User: The target is the chemotaxis protein CheYIII from Pelagibacterium, possibly just one domain of it, and the binder is an 85-residue minibinder.

Target: MNTTLPPRLAILITSANGELSSTLAAMLRRLGLTNTRIARDSAEAFRLLSQSPYDAMIIDNAIGPEDGISVTRRVRLNAAAPNRAMAIVMVSGDMPSEQTREAQDAGIDEFVHLPTTAQTLAARLESAIAAPRPFVVSPTYAGPDRRREETPIDGQDRRTPVNGSPKPS

Starting binder: MEREREREREIEKYVDELLEEENFVEKALELVKELGDEDFYEDVKYFAERTAKARKSGKDKILAKFLEVNLKELLKEVIKKLEKQ

Predicted complex (target, then binder):
């Protein structure tokens, strides 16, 4: 399996669906990415994030009782560095366009529709980790900069960018 | 080349037909065993057995398709590697 991602990248997989988590972990193993941890709910995810740095989180929206969009928002607004700015890739099988937009607004870097292949997952991880958009912080948003797709109301941007380095490749 | 694209379609058809057989897990494992690569064997075993389980349960269609897509890609890769031996 051919990918340019370093094999020691620390990846957190967050999903209440144990079979999905195991499948994602097996796909990552095929990519040479074996430094993975699985969180089955938001409490476990935040406990793990408080204990170690991660390069990326792969998150399922259906991780009740809190959904993956809410977990993403909490990470972007509340997690300690460096995990606040880690790559976040959301996976979902059938998610309405409105919820996809909500996920983007919560601060995901990439979205992957299931079913997917190892090659597609790797490309999304590479995009999220190696070529992230600048990270920005405002009172209501923290995450990858998406202003080029918004129409300014008065042409003024009130968000304050975080002057942080892009994540290492 | 058109010849390479035709071979790709032949491999895909063969794998599609294999995955429709009742004993596809056994046949997939026999195929990958010929390759002699333990990592491929473990991967094929993982995805084949779980695809069969997910198909039988019927509880999660998206997961079943996800597992099957990955198994299909693995088997196509195995066949291509065997042809180079």
């Amino acid at each position: 399996m051919n990918t340019t991602l370093p094999p020691r990248l620390a990846i957190l997989i967050t999903s209440a669906n144990g079979e999905l988590s195991s499948t994602l972990a097996a796909m990552l193993r095929r990519l040479g990415l074996t430094n993975t941890r699985i969180a089955r709910d938001s409490a476990e995810a935040f406990r793990l994030l408080s204990q170690s740095p991660y390069d990326a989180m792969i998150i399922d929206n259906a991780i009740g009782p809190e959904d993956g969009i809410s977990v993403t928002r909490r990470v972007r607004l509340n997690a300690a560095a460096p995990n606040r700015a880690m790559a976040i890739v959301m996976v979902s099988g059938d998610m309405p366009s409105e919820q996809t937009r909500e996920a983007q607004d919560a601060g995901i870097d990439e979205f992957v529709h299931l079913p997917t292949t190892a090659q597609t997952l790797a490309a999304r991880l590479e995009s999220a980790i190696a070529a992230p958009r600048p990270f920005v912080v405002s009172p209501t948003y923290a995450g990858p900069d998406r202003r080029r797709e918004e129409t300014p109301i008065d042409g003024q941007d009130r968000r304050t960018p975080v002057n942080g380095s892009p994540k290492p490749s | 080349m058109e010849r390479e694209r035709e071979r790709e379609r032949e491999i895909e058809k063969y794998v599609d037909e294999l995955l429709e057989e009742e004993n596809f897990v056994e046949k997939a494992l026999e195929l990958v065993k010929e390759l002699g690569d333990e990592d491929f064997y473990e991967d094929v075993k993982y995805f084949a057995e779980r695809t069969a389980k997910a198909r039988k349960s019927g509880k999660d269609k998206i997961l079943a398709k996800f597992l099957e897509v990955n198994l299909k890609e693995l088997l196509k890769e195995v066949i291509k590697k065997l042809e180079k031996q």

Where do they meet?

Model: Binder helices 3 and 4 face a target helix bearing E19, S22, T23, A26, M27, R29 and R30, along with loops containing N17, G93 and L114 to T117. All structures and binding effects here are computed estimates that only experiments could confirm.

User: Each step is compared with the parent, the best design so far. Binder D60, in a loop, hydrogen-bonds to target N17. How does D60N rate for binding?

Model: Very harmful, the prediction says. The asparagine only grazes N17. Aspartate's charged carboxylate is probably a better hydrogen-bond acceptor here than a neutral amide.

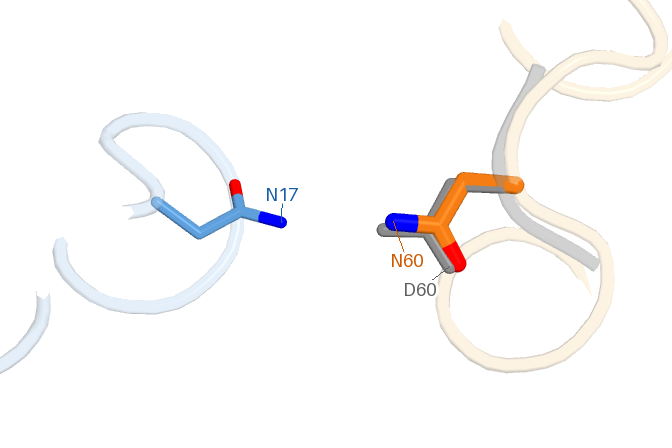
D60N beside target N17, with the old side chain gray, the new one orange and target residues blue. The close-ups each come from a single predicted structure, whose polar contacts are dashed; the text counts only contacts that most of the models share.

User: Binder E77, on helix 4, forms a salt bridge with target R30. Does E77R outperform the parent?

Model: No, it is predicted to underperform badly. Two positive side chains now sit close together, so repulsion likely replaces attraction.

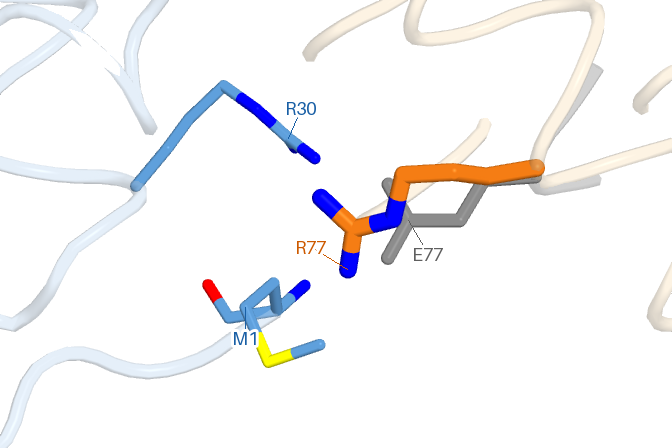
E77R with target M1 and R30.

User: Binder Y46 rests on target A26 and hydrogen-bonds to the S22 backbone, D60 bonds to N17, and E73 brushes T117. Is Y46I+D60E+E73Q likely to strengthen binding?

Model: No, it probably weakens it greatly. No reliable binding arrangement emerges. Losing the ring or lengthening the loop's acid could matter, but their effects cannot be separated.

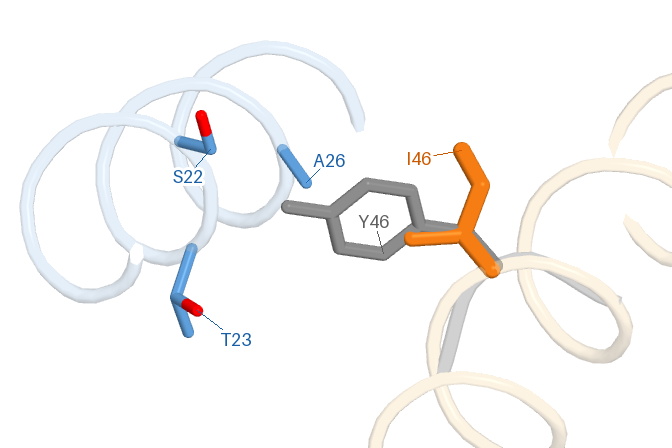
Y46I overlaid on the parent's pose, with target S22, T23 and A26.

User: Binder E42 has no steady contact, D43 pairs with target R29 and leans on R30, and L67 touches T23. How would you rate E42R+D43I+L67A?

Model: Most likely very harmful. The binder's placement becomes uncertain. Removing acids and adding a positive charge plausibly suits the target's arginines poorly, though shrinking L67 may contribute.

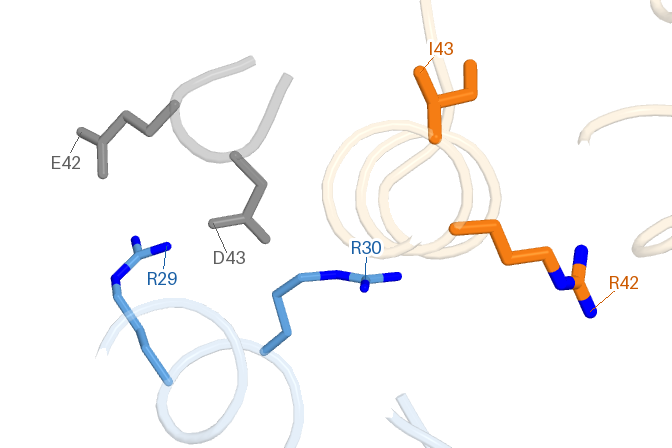
D43I and E42R overlaid on the parent's pose, with target R29 and R30.

User: Binder F47 lies against target A26 and R30, K53 skims E19, and K65 touches P115. Does F47W+K53S+K65V beat the parent?

Model: No, it is predicted to fall far short. Tryptophan adds target T23 and M27, valine keeps P115, and serine makes no steady contact. Binder R50 gains hydrogen bonds to E19 and T23, while D43 stops leaning on R30. These contacts do not explain so large a drop.

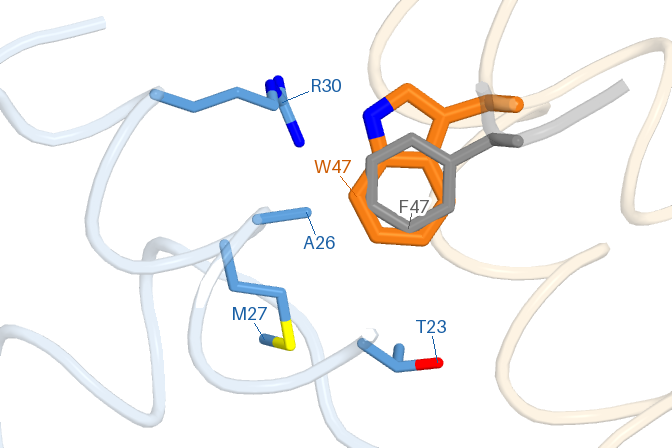
F47W with target T23, A26, M27 and R30.

User: Binder F40 has no steady contact, while D43 meets target R29 and R30, and F47 meets A26 and R30. Should F40L+D43E+F47Y strengthen binding?

Model: No, much weaker binding is expected, and the complex cannot be modelled reliably. Each substitution is conservative, but extra length or a hydroxyl may disturb a close fit. The cause stays unresolved.

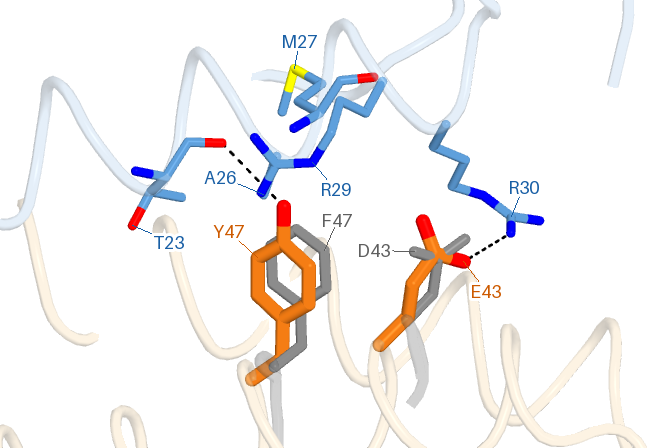
F47Y and D43E with target T23, A26, M27, R29 and R30.

User: Binder D43 pairs with target R29, D60 bonds to N17, and F66 nestles among L20, T23, L24, M27 and L114 to T116. What is your rating of D43G+D60Q+F66Y?

Model: Strongly harmful, most likely, with no dependable pose. Two interacting acids disappear, glycine can loosen a helix, and tyrosine brings a hydroxyl to a largely nonpolar patch. Any could contribute.

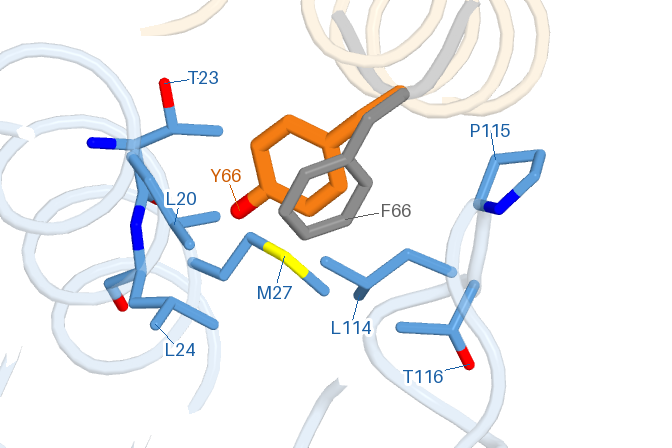
F66Y overlaid on the parent's pose, with target L20, T23, L24, M27 and L114 to T116.

User: Binder N70 touches target M27 and hydrogen-bonds to R30 and the T116 backbone. Does N70S outperform the parent?

Model: No, they are predicted to perform alike, and the parent stays. Serine loses those bonds and hardly reaches M27, while binder F47 leaves R30. Perhaps the bonds only repay the cost of taking polar groups out of water.

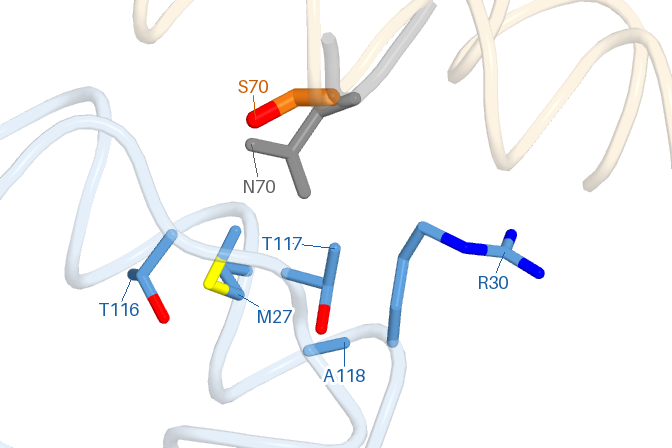
N70S with target M27, R30 and T116 to A118.

User: Back to binder E77 and its salt bridge with target R30. Is E77M likely to help binding?

Model: No, it probably weakens it. Methionine touches target M1 instead. The loss is smaller than with arginine, consistent with removing an attraction without adding repulsion.

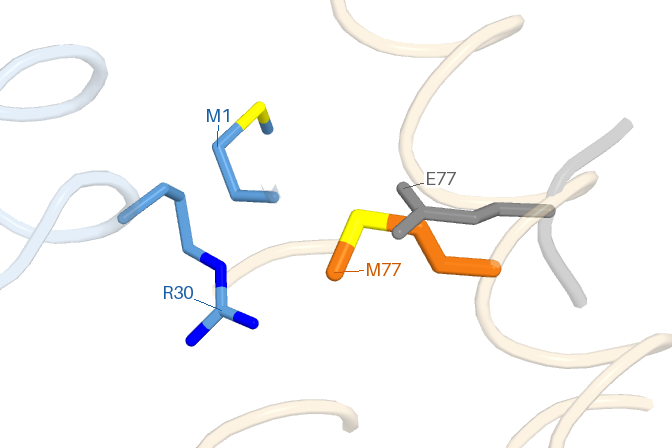
E77M with target M1 and R30.

User: Binder F66 fills the patch around target M27, V69 touches P115, and E77 pairs with R30. How does F66W+V69L+E77A rate?

Model: Very harmful by prediction, with no trustworthy placement. Alanine cannot form the salt bridge, and the larger side chains may crowd the target's loop, but none is tested alone.

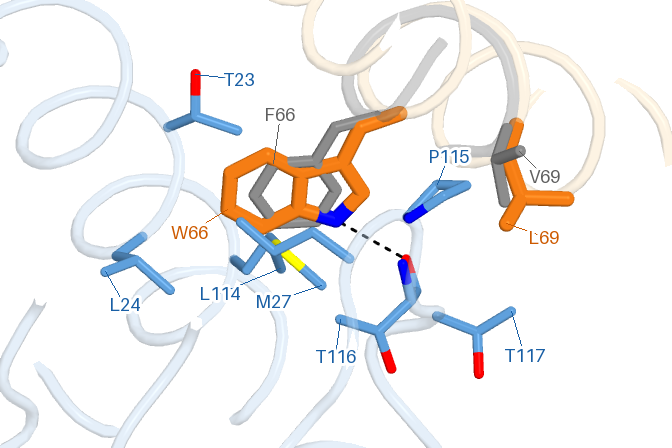
F66W and V69L with target T23, L24, M27 and L114 to T117.

User: Binder L74, on helix 4, lies against target R30. Does L74A do better than the parent?

Model: No, it is predicted to do far worse. Alanine scarcely reaches R30. Arginine has a hydrocarbon stem beneath its charged tip, and leucine probably supports it.

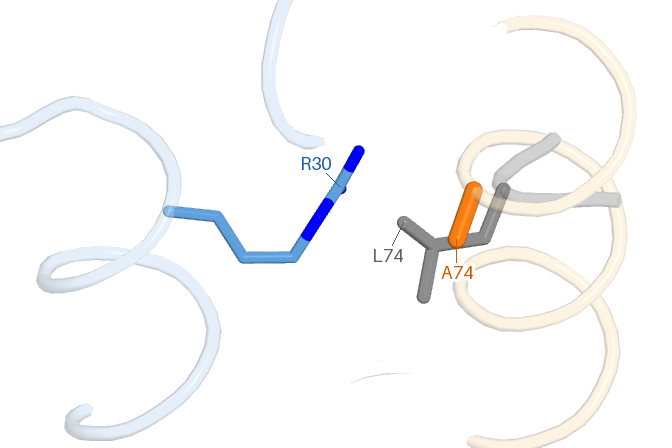
L74A with target R30.

User: Binder E42 lacks a steady partner, I62 touches target G93 and L114, and L67 touches T23. Is E42R+I62V+L67M likely to strengthen binding?

Model: No, it probably weakens it. The arginine presses against like-charged target R29, valine keeps only L114, and methionine shifts to E19. Binder L63 gains target L20, but F47 loses R30 and D60 its bond to N17. Repulsion and rearranged packing may share responsibility.

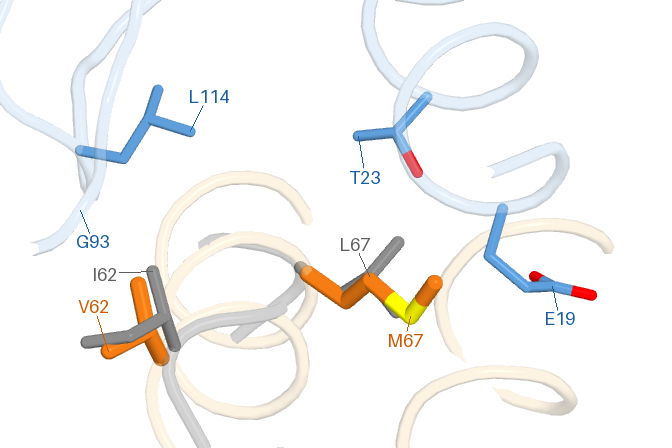
I62V and L67M with target E19, T23, G93 and L114.

User: Binder D39 has no steady contact, Y46 meets target S22 and A26, and E77 pairs with R30. How do you rate D39E+Y46R+E77K?

Model: Most likely very damaging. The prediction finds no convincing pose. Two new positive charges near the target's arginines are a plausible cause, echoing E77R.

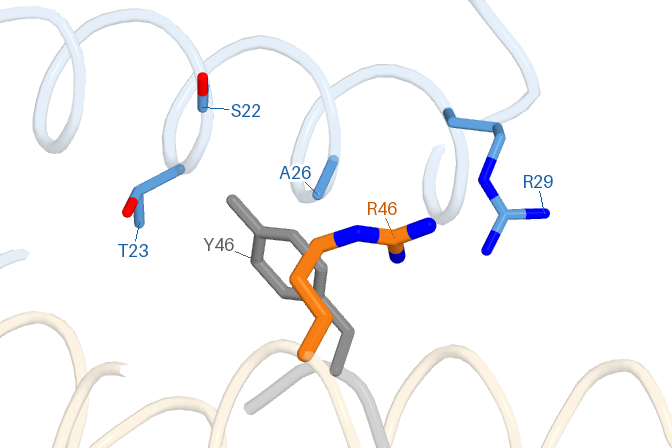
Y46R with target S22, T23, A26 and R29.

User: Binder Y46, on helix 3, touches target A26 and bonds to the S22 backbone. Does Y46W outperform the parent?

Model: Yes, it is predicted to, and it becomes the parent. Tryptophan spreads across target S22, T23 and A26. Its broad ring probably covers these small side chains well enough to outweigh losing both the backbone bond and binder R50's salt bridge with target E19.

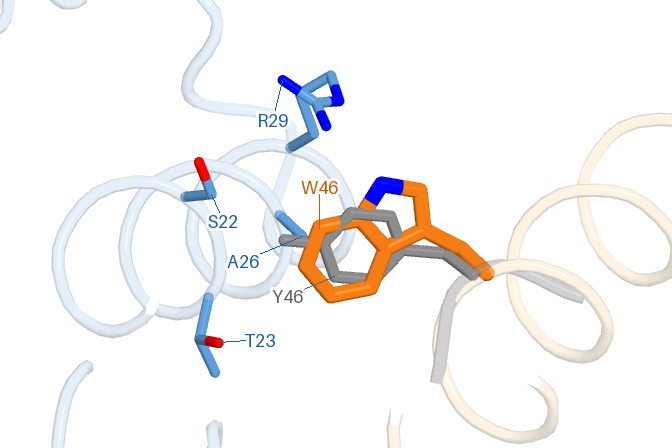
Y46W with target S22, T23, A26 and R29.

User: Binder A54, also on helix 3, has no steady target contact. Is A54Q likely to strengthen binding?

Model: No, it probably weakens it sharply. The binder has no well-defined placement, so the contacts offer no explanation.

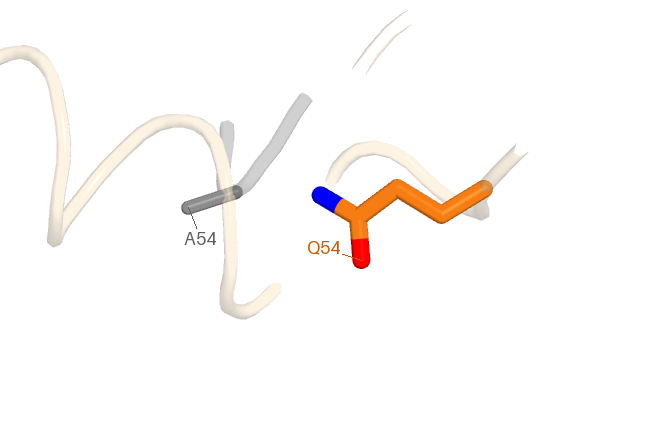
A54Q overlaid on the parent's pose, with no target residue near enough to draw.

User: Binder L74 still rests on target R30. How does L74A rate in the parent carrying W46?

Model: Harmful, most likely, though less severely than before. Alanine again barely reaches R30, and a new contact between binder E73 and target T117 apparently cannot compensate.

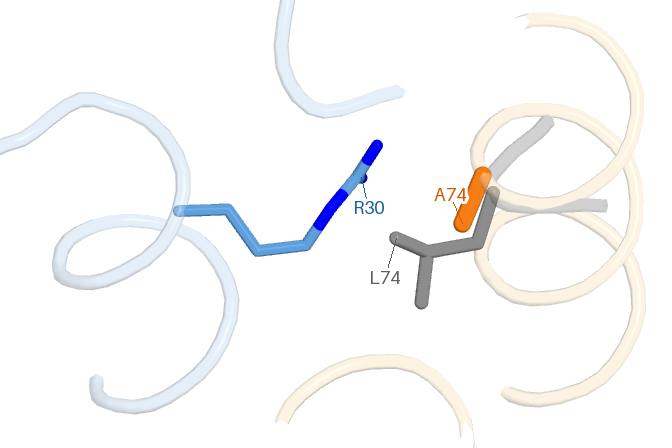
L74A with target R30.

User: Binder A54 and S57 have no steady contacts, while F66 touches target L20, T23, L24, M27 and L114 to T116. Does A54Q+S57K+F66L outperform the parent?

Model: Yes, it is predicted to, and all three carry forward. Q54 hydrogen-bonds to target E19, K57 has no steady partner, and L66 keeps T23, M27, P115 and T116. Binder F47 gains M27. Since A54Q alone fares badly, its companions evidently matter. The smaller leucine may let the helices settle so that glutamine reaches E19, but no substitution can be credited alone.

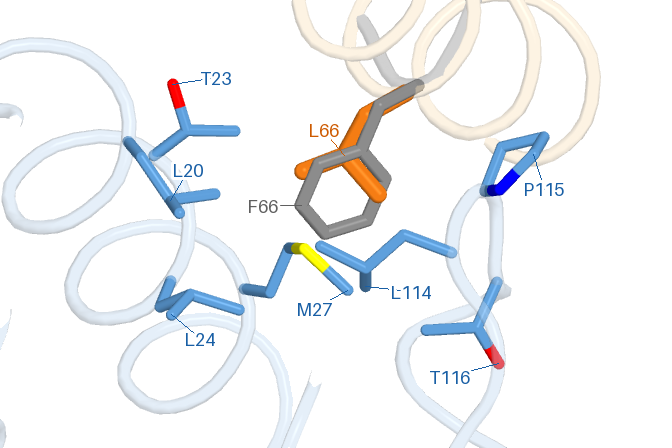
F66L with target L20, T23, L24, M27 and L114 to T116.

User: Binder L67, on helix 4, touches target T23. Is L67Y likely to improve binding?

Model: No, it probably weakens it greatly. Tyrosine still meets T23, but binder Q54 and D60 lose their hydrogen bonds to target E19 and N17. The bulkier ring may push that end of the interface apart.

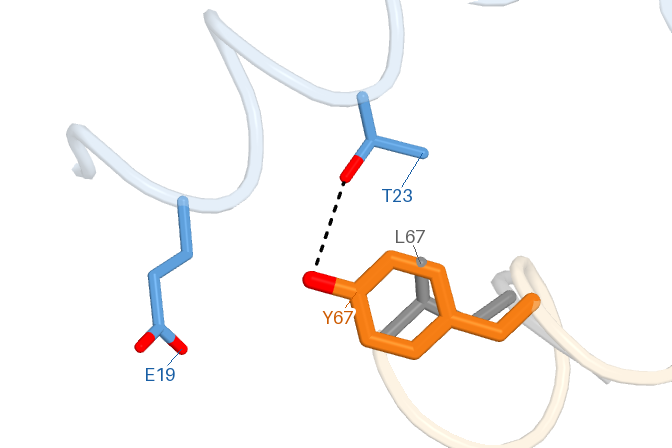
L67Y with target E19 and T23.

User: Which design is best overall?

Model: The one carrying Y46W+A54Q+S57K+F66L. Its predicted binding is far better than the start's, with a confidently modelled interface.

Final binder: MEREREREREIEKYVDELLEEENFVEKALELVKELGDEDFYEDVKWFAERTAKQRKKGKDKILAKLLEVNLKELLKEVIKKLEKQ

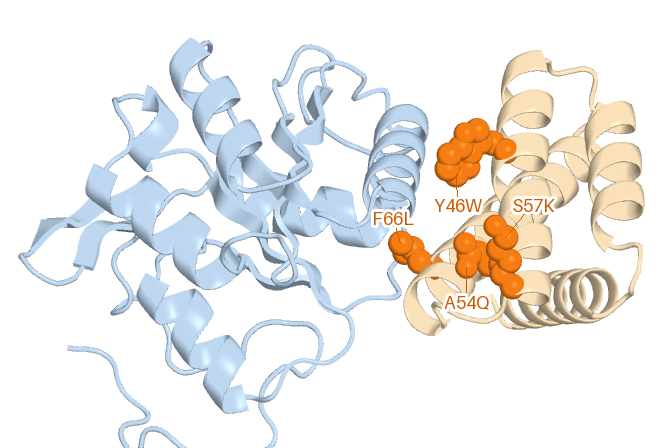
The final complex, with the target pale blue, the binder pale orange and side chains that differ from the start as orange spheres.

User: What does this target want from a binder?

Model: The predictions favor nonpolar packing with polar partners at its edges. Binder position 46 suits a broad aromatic ring over target S22, T23 and A26. Binder F47 and L66 cover target M27, I62 meets G93 and L114, and position 67 prefers leucine to tyrosine beside T23.

Target R30 appears to want both an acid at binder position 77 and a leucine-sized support at 74. Binder D43 pairs with both target arginines in the final model, although it is never changed alone. At the other end, the predictions favor binder D60 against target N17, and Q54 against E19 only alongside K57 and L66. Binder position 70 tolerates serine despite losing hydrogen bonds.

They argue against positive charges near target R29 and R30, neutralizing binder D60 or E77, trimming L74, and an aromatic ring at 67.